Scientist: The target is an anti-sigma factor antagonist from Rubrobacter xylanophilus, possibly just one domain of it, and the starting design is an 88-residue minibinder.

Target: MEPERREAAGGPEEKNVSGYRELGRLDGLAAVELLPEGELDIESAEDFRRTFERLLGSGAAHFFVNLGGVVYMDSTGLGSLMQLYRRAREAGGSARFYDLRPEVREIFRLTHLDRIIEVDQTREAVLSAAGKRGLKKG

Starting design: GRMTLREIIEALKEINPAKDPEVFQELKEALEELAEDDGDELAGALAANAKLFAKSIHKMSDEQVKADWDDFVAFFEDFLKEREAAEQ

Backbone model:
């Protein structure tokens, strides 16, 4: 006999699976926080893509991308962030990037992406603004 | 005259930077001219990111290069579409 049980240790509202966390709903669409760590290069960018594609397929559309754990990024890593930005908007949602470390922030500055998308934010500011836009748990 | 950003993006869609390095270089230079001469921030961002993309090509198969390149160009085209829509 195999008992059915929930795998989330902290409860159903907070699922802290490797690399992401559920935040609730925004504009009726599911919202998640992505927490990549370490290097975002050719191999780890592929894993990152698989993660957000699975979440999109499950109905997530608002992606809160916490870059505070990312210490290095090459063009494949940057490309995966651009792809997520596009995919989220195609789903009717959004992607937000925040808590950039200095090394990663410099990549955005050198590529001028900081001039066309907002990246100079803290997690607190991003979540506060989303709350004002209606981000709600459940 | 000089290529518009729309014309450059359409040309970028038609190349593989691993297979068409001379055309790629010409299009990057055209973007840099738009950024410098016209202050076009989107062209500047596209040029800078294309340079970074080029540094990684040797680590990728031609198929990987083209797929990632298409996503990369599409990202910038989406911003151009928004700009074009706002101009109407």
């Amino acid at each position: 006999m195999e008992p059915e049980r929930r795998e989330a240790a902290g409860g159903p509202e907070e699922k802290n699976v490797s690399g992401y966390r559920e935040l609730g709903r925004l504009d009726g669409l599911a919202a998640v926080e992505l927490l990549p760590e370490g290097e975002l290069d050719i191999e780890s960018a592929e894993d990152f893509r698989r993660t957000f594609e699975r979440l999109l397929g499950s109905g997530a559309a608002h992606f809160f991308v916490n870059l505070g754990g990312v210490v290095y990024m090459d063009s494949t890593g940057l490309g995966s962030l651009m792809q997520l930005y596009r995919r989220a908007r195609e789903a009717g949602g959004s992607a937000r990037f925040y808590d950039l470390r200095p090394e990663v922030r410099e990549i955005f500055r050198l590529t001028h992406l900081d001039r066309i998308i907002e990246v100079d934010q803290t997690r607190e500011a991003v979540l506060s603004a989303a709350g004002k836009r209606g981000l709600k748990k459940g | 005259g000089r290529m518009t950003l729309r014309e450059i993006i359409e040309a970028l869609k038609e190349i593989n930077p691993a297979k068409d390095p001379e055309v790629f270089q010409e299009l990057k230079e055209a973007l840099e001219e738009l950024a410098e001469d016209d202050g076009d921030e989107l062209a500047g961002a596209l040029a800078a990111n294309a340079k970074l993309f080029a540094k990684s090509i040797h680590k990728m198969s031609d198929e990987q290069v083209k797929a990632d390149w298409d996503d990369f160009v599409a990202f910038f085209e989406d911003f151009l579409k928004e700009r074009e829509a706002a101009e109407q």

How does the binder sit?

Colleague: The structures and the effects of every edit are computed predictions, not measurements. The binder lays two helices against a mostly helical site. Its helix 3, from Leu42 to Ser56, contacts target Ser75, Thr111, His112, Leu113 and Ile116. On helix 4, binder Phe72, Phe75, Phe76 and Phe79 cover a largely hydrophobic patch that includes target Met82, Tyr85, Leu113, Ile116 and Ile117. Binder Asp78 and Glu82 form salt bridges with target Arg86 and Arg89.

Scientist: Binder Ala74 rests against target Arg86. Can the alanine 74 to valine mutant out-bind the starting design?

Colleague: No, it is predicted to fall short. Valine still touches target Arg86, but that arginine loses binder Phe75 and Asp78 and pairs with binder Asp71 instead. The branched side chain may displace it from a better arrangement.

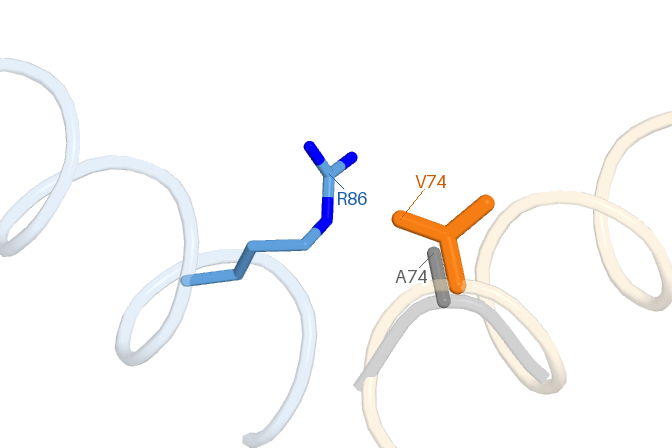
Alanine 74 to valine beside target Arg86, with the old side chain gray, the new one orange and target residues blue. Only one of the repeated predictions is pictured each time, with dashes for its possible hydrogen bonds; the discussion ignores those that don't recur across predictions.

Scientist: Binder Asn49 hydrogen-bonds to the backbone of target Thr111 and packs against that residue and Leu113. Before I order asparagine 49 to serine, does it hurt binding?

Colleague: No, the prediction is that it helps, so this mutant becomes the incumbent, the design to beat. Serine gives up the hydrogen bond and only grazes those residues, while binder Ala48 gains contact with target His112. A smaller side chain perhaps lets helix 3 settle more comfortably.

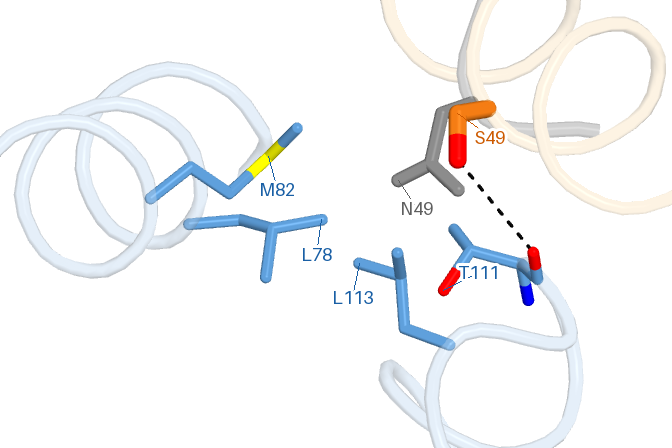
Asparagine 49 to serine, with target Leu78, Met82, Thr111 and Leu113.

Scientist: Binder Phe79 lies against target Tyr85 and Ile117. Tell me whether phenylalanine 79 to leucine affects binding.

Colleague: It seems to: predicted binding weakens. Leucine touches target Ile116 instead, and binder Phe72 and Phe76 both lose target Met82. The flat ring probably fills this spot in a way that supports the neighboring packing.

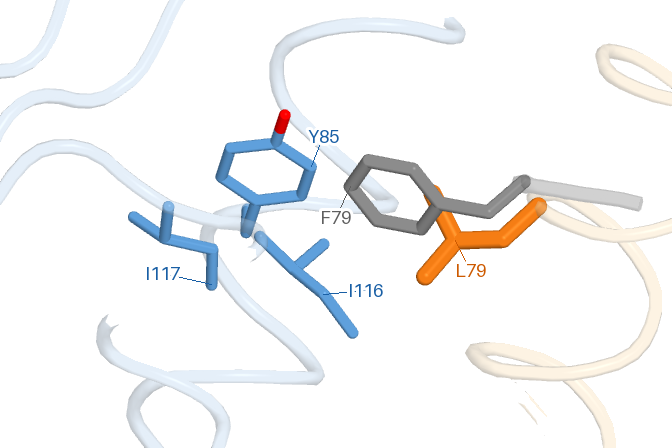
Phenylalanine 79 to leucine, with target Tyr85, Ile116 and Ile117.

Scientist: On helix 3, binder Ala45 meets target His112. Would alanine 45 to leucine make any difference?

Colleague: Yes, it is expected to bind far more weakly. The mutant has no reliable modelled placement, so I can't describe new contacts. There may be too little room for leucine against the loop carrying that histidine.

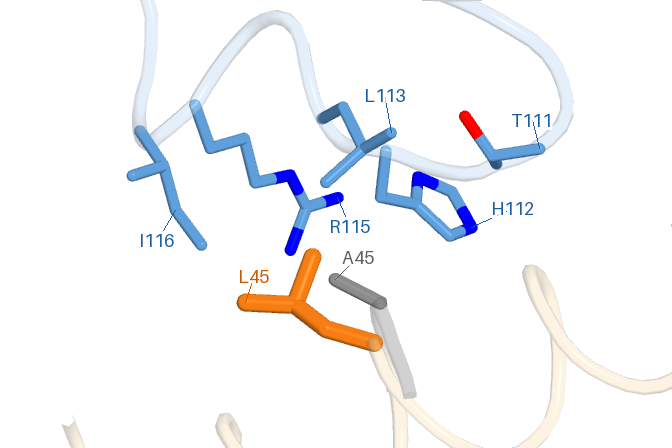
Alanine 45 to leucine, with target His112 and its neighbors Thr111, Leu113, Arg115 and Ile116.

Scientist: Binder Asp78 has its salt bridge to target Arg86. Is the aspartate 78 to glutamate mutant a weaker or stronger partner?

Colleague: Weaker, by the prediction. Glutamate touches the arginine without making the bridge, which passes to binder Asp71. The charge is unchanged, so the extra methylene likely puts the carboxylate in a poorer position.

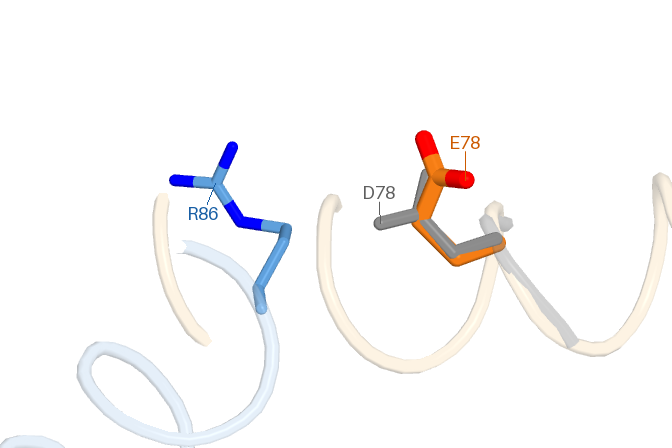
Aspartate 78 to glutamate beside target Arg86.

Scientist: Back at binder Ala45, against target His112, can alanine 45 to threonine beat the incumbent?

Colleague: No, it is a predicted tie, and alanine stays. Threonine hydrogen-bonds to the backbone of target His112 and adds contact with Leu113, while binder Ala48 loses the histidine. The new bond may just offset the cost of a little more bulk.

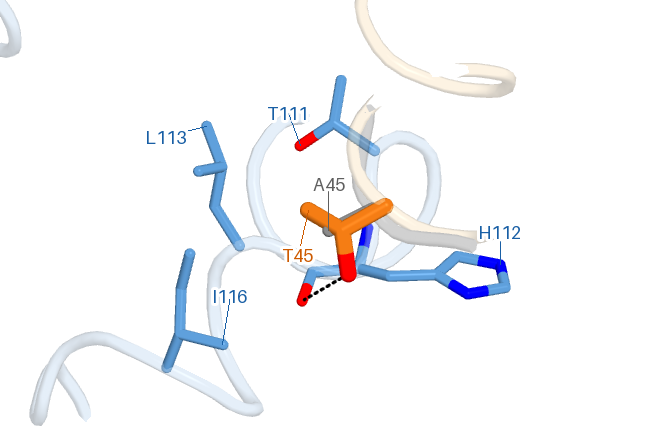
Alanine 45 to threonine, with target Thr111, His112, Leu113 and Ile116.

Scientist: Binder Phe53 only brushes target Ser75. Would phenylalanine 53 to histidine hurt binding?

Colleague: Yes, predicted binding suffers. Histidine brushes the same serine, so the contacts don't explain the loss.

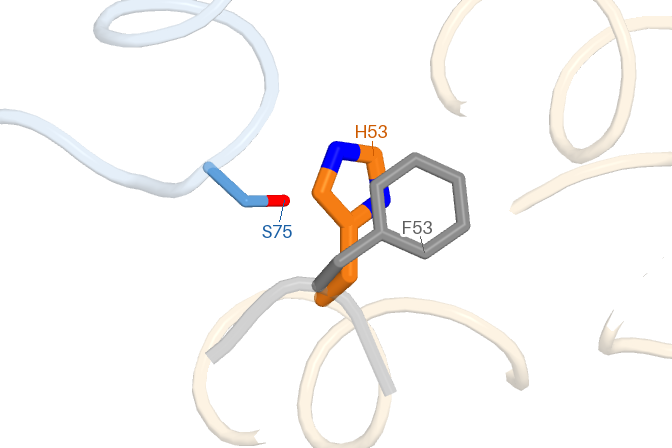
Phenylalanine 53 to histidine near target Ser75.

Scientist: Does alanine 45 to lysine, at the binder's contact with target His112, affect binding?

Colleague: It appears to: modelled binding drops sharply. Lysine reaches target His112 and Ile116, and contacts shift across the interface, with binder Ala48 losing the histidine and binder Phe79 losing target Ile117. Size is the likely problem, and a positive charge near target Arg115 may add to it.

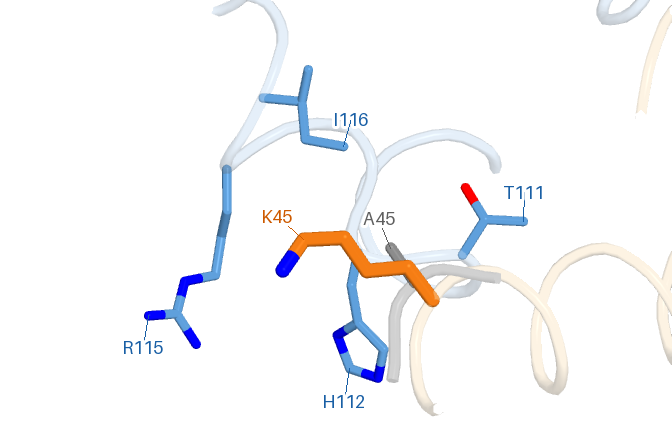
Alanine 45 to lysine, with target Thr111, His112, Arg115 and Ile116.

Scientist: Binder Ala48 sits against target Thr111 and His112. Would alanine 48 to glycine leave it binding any differently?

Colleague: Yes, more strongly in the prediction, and the edit joins Ser49 in the incumbent. Glycine hardly contacts target Thr111, but binder Ala45 now reaches target Leu113. Glycine usually costs a helix some stability, yet here removing the methyl may allow a closer approach.

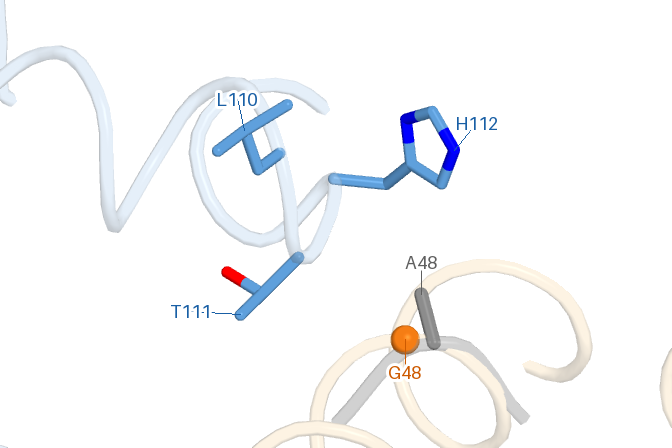
Alanine 48 to glycine, with target Leu110, Thr111 and His112.

Scientist: Binder Ala45 now touches target His112, Leu113 and Ile116. On this background, is alanine 45 to leucine a weaker or stronger partner?

Colleague: Far weaker, as computed, and again without a trustworthy placement. Trimming binder position 48 apparently makes no room for leucine at 45.

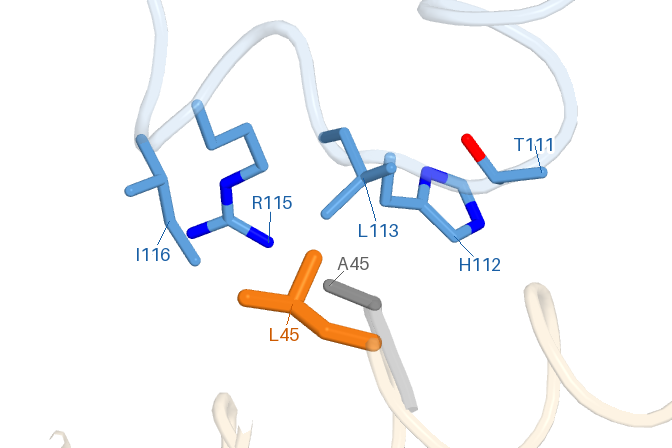
Alanine 45 to leucine on the Gly48 background, with target Thr111, His112, Leu113, Arg115 and Ile116.

Scientist: Binder Phe79 currently contacts target Tyr85, Ile116 and Ile117. Can phenylalanine 79 to tyrosine out-bind the incumbent?

Colleague: No, it is predicted to fall far short. Tyrosine hydrogen-bonds to target Tyr85 and the backbone of Ile116, but no longer packs against Tyr85 or Ile117, and binder Phe76 loses target Ile116. Accommodating the hydroxyl seems to pull the ring from its seat. As with leucine, phenylalanine's particular fit is probably what goes missing.

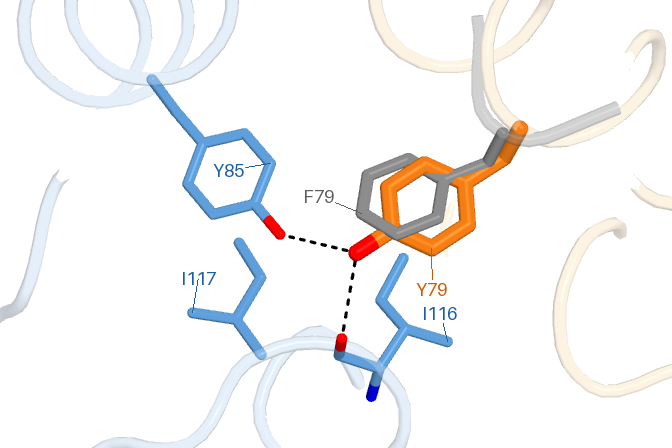
Phenylalanine 79 to tyrosine, with target Tyr85, Ile116 and Ile117.

Scientist: Before I order alanine 45 to isoleucine, where the binder meets target His112, Leu113 and Ile116, does it hurt binding?

Colleague: Yes, predicted binding suffers badly. Isoleucine keeps those contacts, and binder Glu41 gains a salt bridge to target Arg115, but binder Phe76 loses target Ile116 and binder Phe79 loses target Ile117. Threonine is also branched and is tolerated, so I suspect the greater bulk disturbs helix 4's packing.

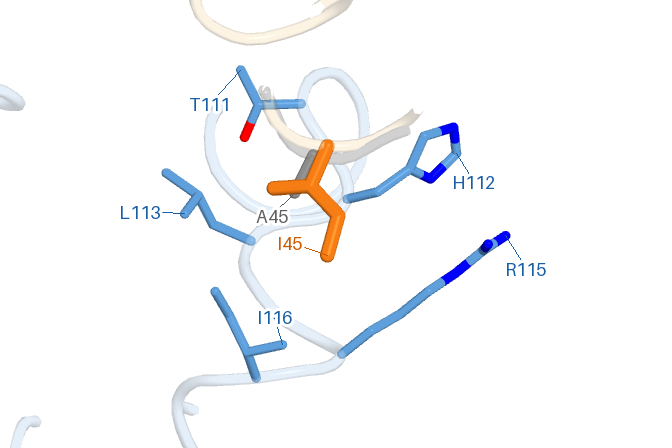
Alanine 45 to isoleucine, with target Thr111, His112, Leu113, Arg115 and Ile116.

Scientist: Binder Asp71 makes only glancing contact with target Gln83 and Arg86. Tell me whether aspartate 71 to leucine affects binding.

Colleague: It seems to: predicted binding improves, and Leu71 joins Gly48 and Ser49 in the incumbent. Leucine packs against target Gln83. It plausibly extends the nonpolar face of helix 4 where a charge was doing little, and leucine also favors a helix more than aspartate does.

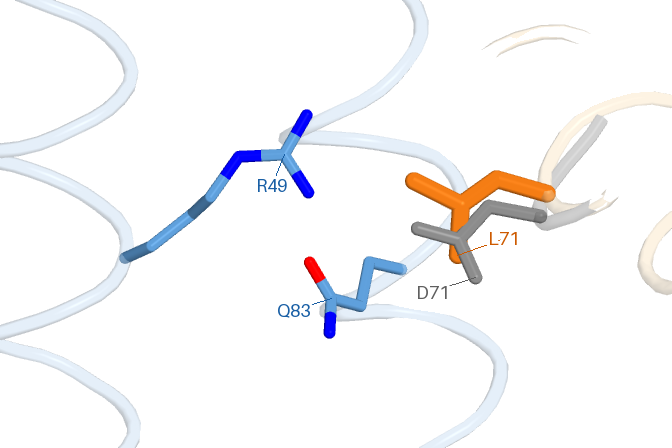
Aspartate 71 to leucine, with target Arg49 and Gln83.

Scientist: Binder Gly48 just skims target Leu110 and Thr111. Would glycine 48 to serine change anything?

Colleague: Yes, the mutant is expected to bind more weakly. Serine presses against target Thr111, while binder Leu42 loses target Ile116 and binder Ala45 loses target Leu113. Together with the alanine comparison, that suggests even a small side chain here holds the helix away.

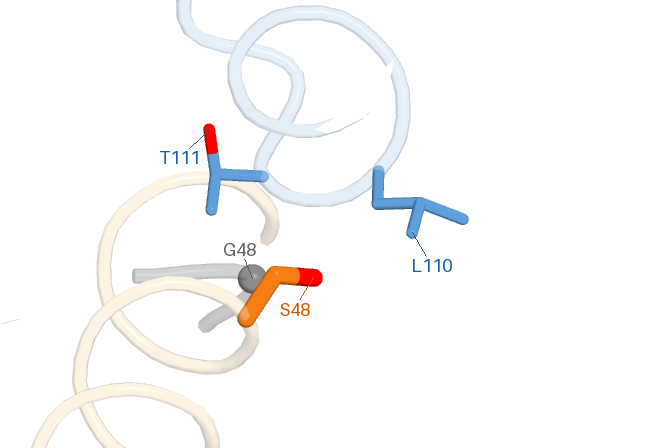
Glycine 48 to serine, with target Leu110 and Thr111.

Scientist: Binder Phe72 covers target Ser75, Leu78, Gly79 and Met82. Is phenylalanine 72 to tryptophan a weaker or stronger partner?

Colleague: Apparently neither, going by the prediction, so phenylalanine stays. Tryptophan covers the same residues. There seems to be room for a larger ring but nothing more for it to gain.

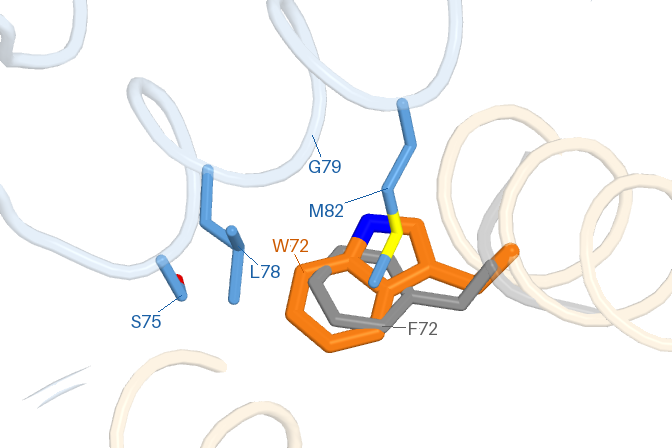
Phenylalanine 72 to tryptophan, with target Ser75, Leu78, Gly79 and Met82.

Scientist: Binder Phe75 nestles against target Met82, Tyr85 and Arg86. Can phenylalanine 75 to arginine outdo the incumbent?

Colleague: No, its predicted binding is far poorer, and no dependable pose emerges. The likely cause is losing a central hydrophobic ring and putting a positive charge beside target Arg86.

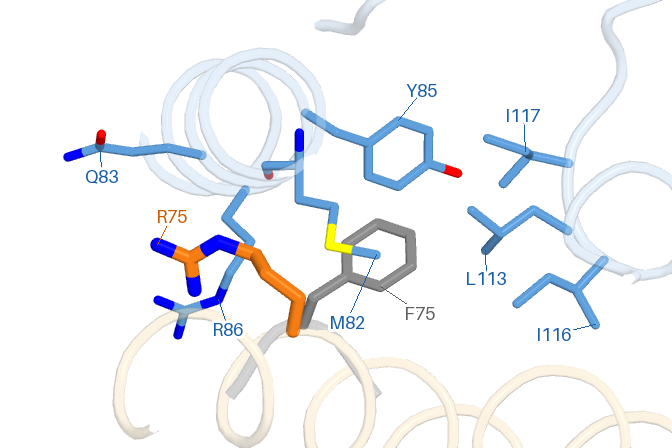
Phenylalanine 75 to arginine, laid onto the incumbent's pose, with target residues including Met82, Tyr85 and Arg86.

Scientist: Binder Glu82 pairs with target Arg89. Would glutamate 82 to aspartate hurt binding?

Colleague: No, it is essentially neutral in the prediction, and glutamate stays. Aspartate keeps the salt bridge, perhaps because the arginine at this edge of the site can adjust to either length.

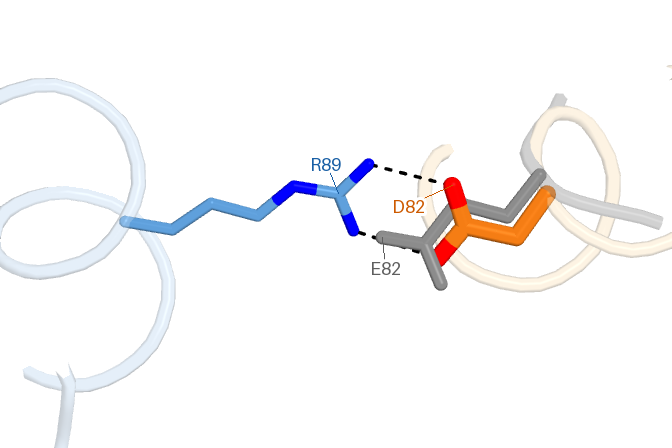
Glutamate 82 to aspartate beside target Arg89.

Scientist: Which design comes out best overall?

Colleague: The one carrying alanine 48 to glycine, asparagine 49 to serine and aspartate 71 to leucine. It has a confidently modelled interface and is predicted to bind far better than the start.

Final design: GRMTLREIIEALKEINPAKDPEVFQELKEALEELAEDDGDELAGALAGSAKLFAKSIHKMSDEQVKADWDLFVAFFEDFLKEREAAEQ

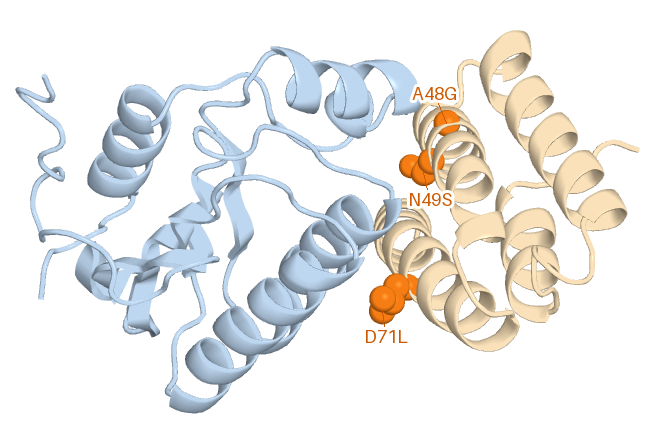
The whole final complex, with the target pale blue, the binder pale orange and the side chains that differ from the start as orange spheres.

Scientist: So what does this target want from a binder?

Colleague: The predictions favor small residues on helix 3 facing target Thr111, His112 and Leu113: alanine or threonine at binder 45, glycine at 48 and serine at 49. Binder Leu42, Leu52 and Ser56 also contact the target, though no edit tests them, and phenylalanine is preferred to histidine at 53 for unclear reasons.

On helix 4, they favor a hydrophobic face over target Met82, Tyr85, Ile116 and Ile117. That means phenylalanine at binder 75 and 79, alongside the untested Phe76, with phenylalanine or tryptophan at 72 and leucine at 71 against target Gln83. Target Arg86 is best met by alanine at binder 74 and aspartate at 78, while target Arg89 accepts either acid at binder 82.

They disfavor bulk at binder 45, even a small side chain at 48, arginine at 75, and leucine or tyrosine at 79. An added hydrogen bond or salt bridge is not expected to pay if it costs the close fit of helix 3 or the packing of helix 4's rings.